# Side-chain substitutions in a minibinder against an Hpt domain-containing protein

## The target and its site

The target was an Hpt domain-containing protein from Sphingobacteriaceae, possibly represented here by a single domain. Its site was a mostly helical surface of nonpolar side chains interspersed with polar and charged groups.

Target sequence: MSTENEIIIDLTYLRDVASDNTEFMIEMIDIFLAQTPGYVEQLTTAVDQKDWSKMAELSHKIKPTMSFMGVESAKNTLGEIETKSRNQEDYEGIVAEFDKMKETFKMIFIKLEEKKIELIALG

Starting 67-residue minibinder: QSLSFKGLSPEEAKKRLRRLHEKFEAAMKNKDSAFEEIAEEAIEEAKELGLEFFEEAFRKIAKRYSQ

Here is the predicted structure of the unmutated complex.
């Protein structure tokens, strides 16, 4: 039975790439949980410093992972930050979007821990 | 421009990863004598695509399989 309340992360693509291999999905989730906070911290530093080049570089680097893990809101936010940073425009908008994304990640991490437990139980 | 996968679109990168994973998994399931080469190929391709999370996943699974 599918959950329909909130879809802040959609693991359909990861599941498709993994061909329903629970071990691979668990490894991807573990790696995401282990490394994403560090990337967020690096981007936080770049945003706080108004480092346009680093903001663009980090946003570009992180964006593909959000796409693969089905975090569409983060993918879109990183795309906007990347574009604005390359154009050196709308710093206040970048800060606001980034702060929203950080709050979304808190919920995503909880959901991924729950999903990992579910996958372990299945396999 | 949104191409971040060494010149591949996000869709092409996803397709490539699916094929790499399928080949990797088939080699494990069939106990393929070329598994080490197939695993190195999957790891290197993920690295070339700039997809560090996939690179590390392939490495961890390959290490577990080799034990």
């Amino acid at each position: 039975m599918s959950t329909e309340n909130e879809i802040i992360i959609d693991l359909t693509y990861l599941r498709d790439v993994a061909s329903d291999n629970t071990e691979f999905m668990i490894e991807m989730i573990d790696i995401f949980l282990a490394q994403t906070p560090g990337y967020v911290e690096q981007l936080t530093t770049a945003v706080d410093q108004k480092d346009w080049s680093k903001m663009a570089e980090l946003s570009h680097k992180i964006k593909p992972t959000m796409s693969f893990m089905g975090v569409e809101s983060a993918k879109n936010t990183l795309g906007e930050i990347e574009t604005k940073s390359r154009n050196q425009e709308d710093y206040e908008g970048i800060v606001a979007e980034f702060d929203k994304m950080k709050e979304t990640f808190k919920m995503i991490f909880i959901k991924l821990e729950e999903k990992k437990i579910e996958l372990i139980a299945l396999g | 421009q949104s191409l971040s996968f060494k010149g591949l679109s996000p869709e092409e990168a996803k397709k490539r990863l699916r094929r790499l994973h399928e080949k990797f998994e088939a080699a494990m399931k069939n106990k393929d004598s070329a598994f080490e080469e197939i695993a190195e190929e999957a790891i290197e391709e993920a690295k070339e695509l700039g997809l560090e999370f996939f690179e590390e996943a392939f490495r961890k699974i390959a290490k577990r399989y080799s034990q």

Binder helix 1 lay against target Y13, D16, V17 and A18, while helix 3 covered target F24, E27, M28 and I31. Both helices, along with binder loop residues F5 and L51, reached target F68. All structures, and every verdict on whether a substitution would strengthen, weaken or maintain binding, were computed rather than measured. Each variant was built from and compared with the baseline, the best design up to that point.

## The acidic residues and their surroundings

The substitution K60->W was expected to hurt binding. In helix 3, the lysine had rested against target E27, and the tryptophan variant could not be placed reliably on the target. A flexible, positive side chain probably suited this acidic neighbor better than a bulky ring did. K60 was retained.

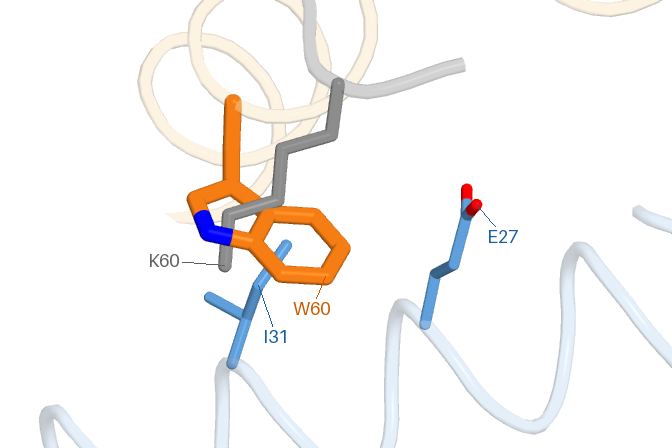
K60->W near target E27 and I31, with the old side chain in gray, the new one in orange and target residues in blue. In every panel, a dashed line is a polar contact in that particular model; the discussion ignores those that don't recur across predictions.

R18->V, in helix 1, was expected to make little difference and was not adopted. The arginine had touched target D16 and hydrogen-bonded to its backbone. Valine leaned on target V17 instead, while binder E25 stopped packing against target N21. The new nonpolar contact may have offset the losses.

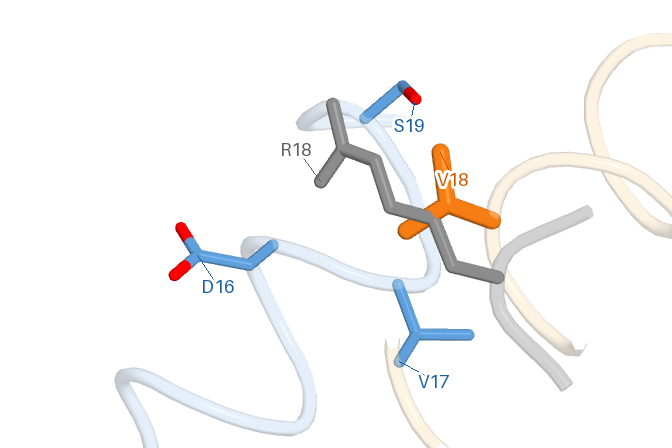
R18->V beside target D16, V17 and S19.

## The nonpolar patch and the helix behind it

Made together, F5->W, R18->H and A57->M were expected to hurt. In the baseline, F5 had contacted target P64 and F68, R18 had engaged target D16, and A57 had sat against target F24 and M28. The variant yielded no dependable model of the complex, so it was dropped with no way to assign the loss to one substitution.

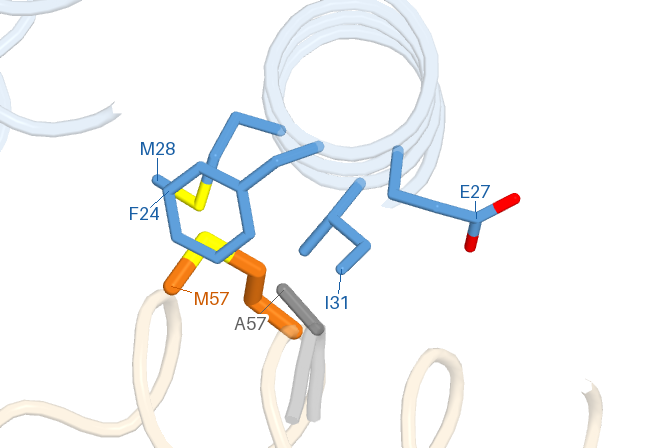
A57->M overlaid on the earlier design's pose, with target F24, E27, M28 and I31.

Binding was expected to stay about the same with F35->L. Neither side chain at this helix 2 position made lasting contact with the target, which may explain the tolerance. Elsewhere, binder K14 gained packing with target D16, while binder E25, A57 and K60 lost packing with target N21, F24 and E27, respectively. The starting design remained the baseline.

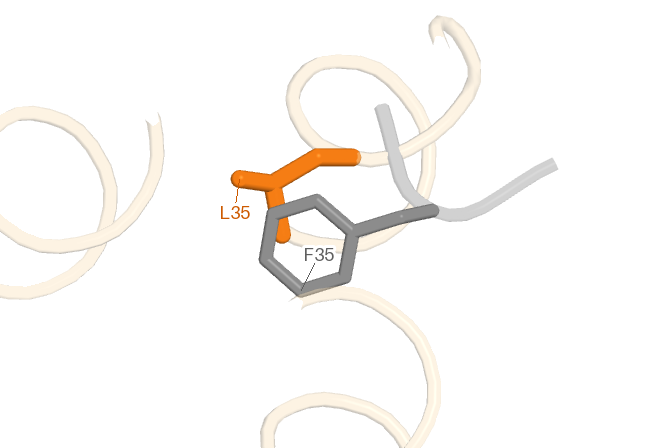
F35->L, with no target residue near enough to be shown.

F54->M was expected to help, and it became the baseline. In helix 3, phenylalanine had touched target V17, F24, M28 and F68; methionine kept all but V17. Packing of binder F5 with target F68, and of binder E25 with target N21, also disappeared. The contacts alone therefore did not explain the gain, although a flexible nonpolar chain may have fitted the patch more comfortably than a rigid ring.

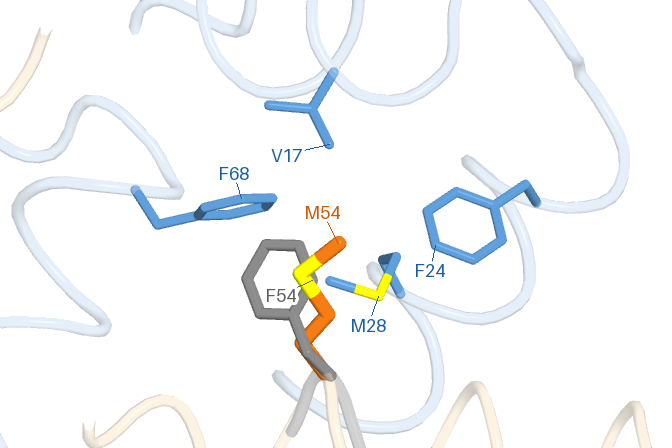
F54->M among target V17, F24, M28 and F68.

In helix 1, L17->F was expected to hurt severely and was discarded. Leucine had nestled against target V17 and F68, whereas the phenylalanine variant had no trustworthy binding arrangement. Because both residues are nonpolar, the ring's size or shape was the likelier problem.

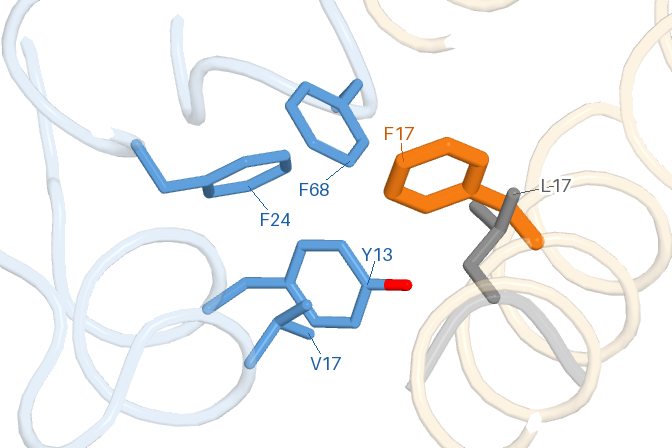
L17->F with target Y13, V17, F24 and F68.

L17->V, at the same position, was expected to hurt, though less severely. Valine still reached target F68 but not V17, and binder K14 lost its backbone hydrogen bond with target Y13. With both a larger and a smaller side chain disfavored, leucine appeared well matched to the space and was kept.

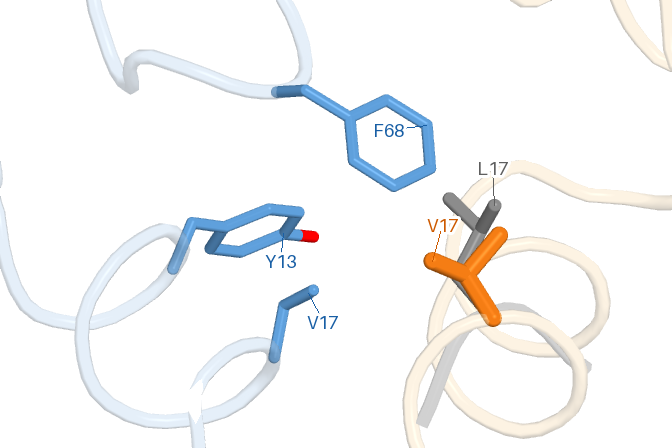
L17->V with target Y13, V17 and F68.

The substitution A57->Q was expected to hurt greatly. Alanine had only grazed target F24, E27, M28 and I31, and the glutamine variant could not be positioned with confidence. One plausible reason was that a polar amide found no suitable partner in these largely nonpolar surroundings. The baseline was unchanged.

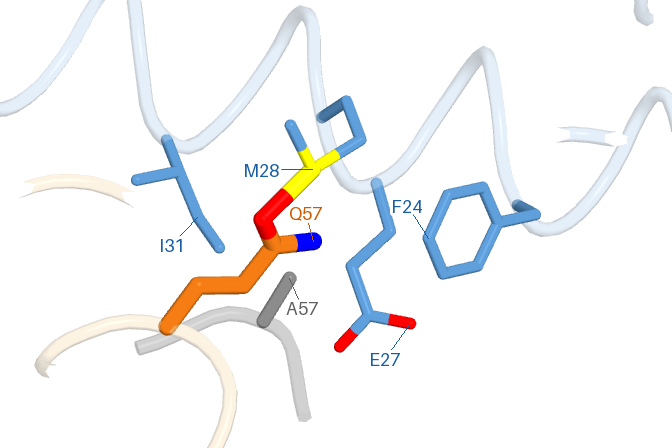
A57->Q facing target F24, E27, M28 and I31.

## The surface around target F68 and Y13

L51->I, in the loop before helix 3, was expected to hurt. Leucine had contacted target P64 and F68, but isoleucine held only F68, and binder K60 no longer lay against target E27. Since the two residues are isomers, branching closer to the backbone probably gave a poorer fit. L51 stayed.

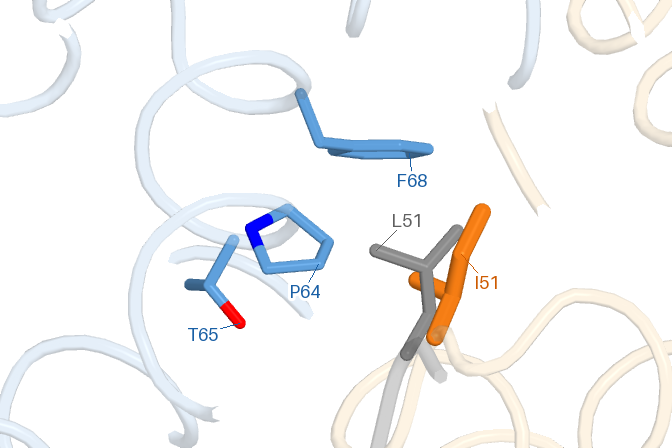
L51->I next to target P64, T65 and F68.

Near the start of helix 1, P10->K was expected to help. Lysine preserved the backbone hydrogen bond with target Y13, added packing against that tyrosine and hydrogen-bonded to the backbone of target S67. Its long, amine-tipped chain seemed able to bridge parts of the site that proline could not. The substitution was carried forward.

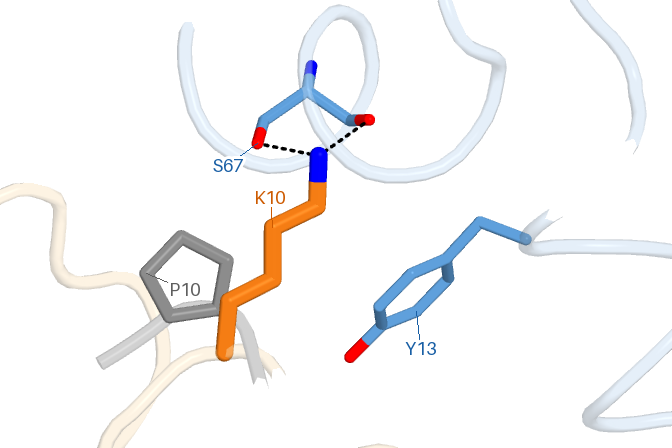
P10->K with target Y13 and S67.

## The surface around target F24

The combination of K10->P, H21->A and M28->N, all in binder helix 1, was expected to hurt substantially and was set aside. Proline only brushed target Y13 and lacked the bond to target S67. Histidine had contacted target A18, N21 and F24, of which alanine retained only F24, and binder E25 lost its hydrogen bond to target N21. Binder position 28 had no persistent target contact before or after. A sparser interface along helix 1 was a likely cause, but the individual effects could not be separated.

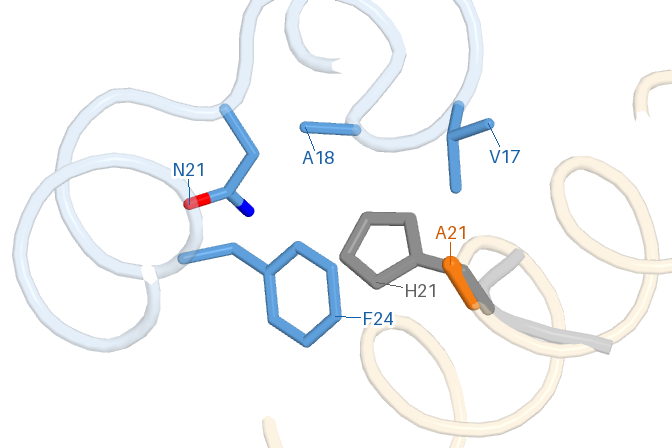
H21->A near target V17, A18, N21 and F24.

In helix 3, F53->I, A57->G and F58->E were together expected to hurt badly. F53 had spanned target I31, F32, Q35, Y39 and T65; A57 had touched target F24, E27 and M28; and F58 had met target F24. No reliable complex emerged, and the baseline stood. Glycine may have loosened the helix and glutamate may have put charge against a nonpolar surface, but this variant isolated neither effect.

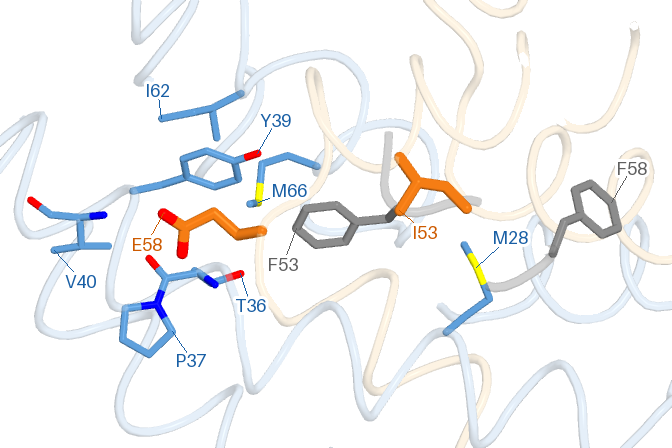
F53->I and F58->E overlaid on the earlier design's pose, with target residues including M28, Y39, I62 and M66.

## The binder's N-terminal loop

S2->D was expected neither to help nor to hurt appreciably, so serine was kept. Neither residue engaged the target steadily in this comparison, consistent with the added charge mattering little. A hydrogen bond appeared between binder E56 and target Q35 without evident benefit.

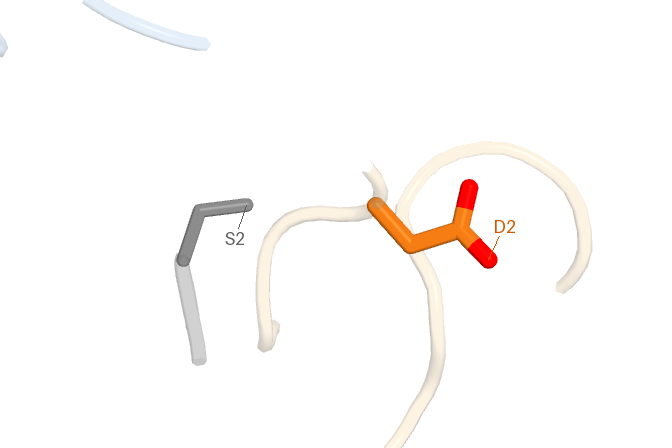
S2->D, with the old binder overlaid on the new pose and no target residue close enough to draw.

## The contact faces of helices 1 and 3

F53->Q was expected to help and entered the baseline. Glutamine kept the ring's contacts with target I31 and T65, gave up F32, Q35 and Y39, and reached M28 and M69. It also hydrogen-bonded to the backbone of target M28, although binder A57 lost its packing against that residue. The amide may have suited this nonpolar neighborhood because it had a backbone partner.

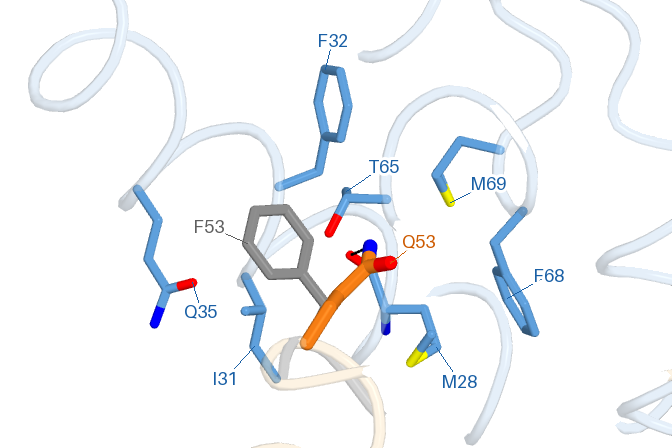
F53->Q among target M28, I31, F32, Q35, T65, F68 and M69.

Applied alone, the reversion K10->P was expected to hurt. The backbone hydrogen bond with target Y13 survived, but the packing against Y13 and the bond to target S67 did not, and binder M54 lost contact with target F68. This supported a role for the lysine side chain itself, and K10 was retained.

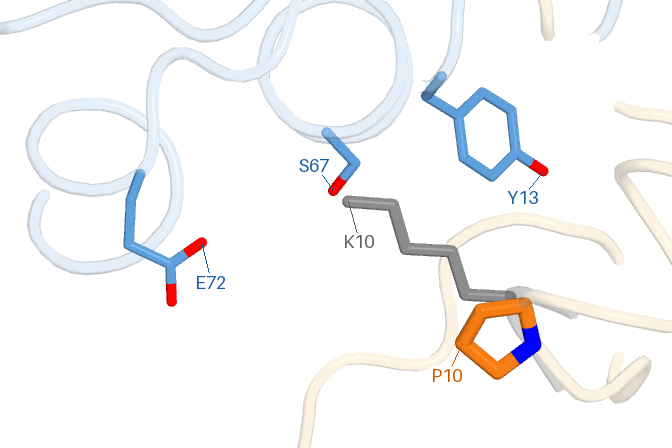
K10->P with target Y13, S67 and E72.

H21->R, L49->I and A57->Y were jointly expected to help, and all were adopted. Like histidine, arginine bonded to the backbone of target V17 and touched A18 and F24. It exchanged packing with target N21 for V17 and added hydrogen bonds to target S19 and the A18 backbone. Tyrosine lay against target F24, E27 and M28, which alanine had scarcely reached, while position 49 in helix 2 remained without stable target contact.

Elsewhere, binder L51, E52 and Q53 gained packing with target T65, K61 and F68, respectively. Binder E22 lost a hydrogen bond to target S19, and binder M54 and F58 parted from target F68 and F24, respectively. Arginine's hydrogen bonds and tyrosine's broader coverage were both plausible contributors, but neither was tested alone.

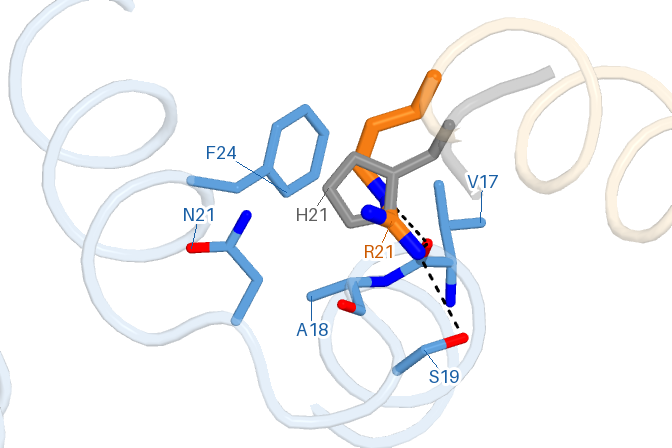
H21->R with target V17, A18, S19, N21 and F24.

## The interface as a whole

The best design combined P10->K, H21->R, L49->I, F53->Q, F54->M and A57->Y, and was predicted to bind far better than the starting design, with a confidently modelled interface.

Final sequence: QSLSFKGLSKEEAKKRLRRLREKFEAAMKNKDSAFEEIAEEAIEEAKEIGLEQMEEYFRKIAKRYSQ

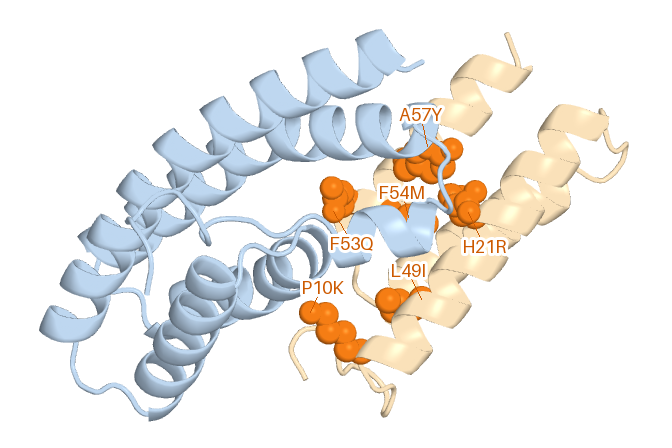
The final complex, with the target in pale blue, the binder in pale orange and side chains that differ from the start as orange spheres.

The predictions favored closely fitted nonpolar side chains over target V17, F24, M28 and F68: leucine at binder positions 17 and 51, methionine at 54 and, within a combined change, tyrosine at 57. They also favored long polar side chains able to reach the target backbone, namely glutamine at 53 and, again in combination, arginine at 21. Lysine was preferred at 10, beside target Y13, although in the final model the hydrogen bond to target S67 came from binder S2. Positive side chains at 60 and 64 formed salt bridges with target E27.

The predictions argued against phenylalanine or valine at binder position 17, isoleucine at 51, glutamine at 57, tryptophan at 60 and proline at 10. Overall, they favored matching shape over simply adding nonpolar bulk, and placing polar groups where the target offered a partner.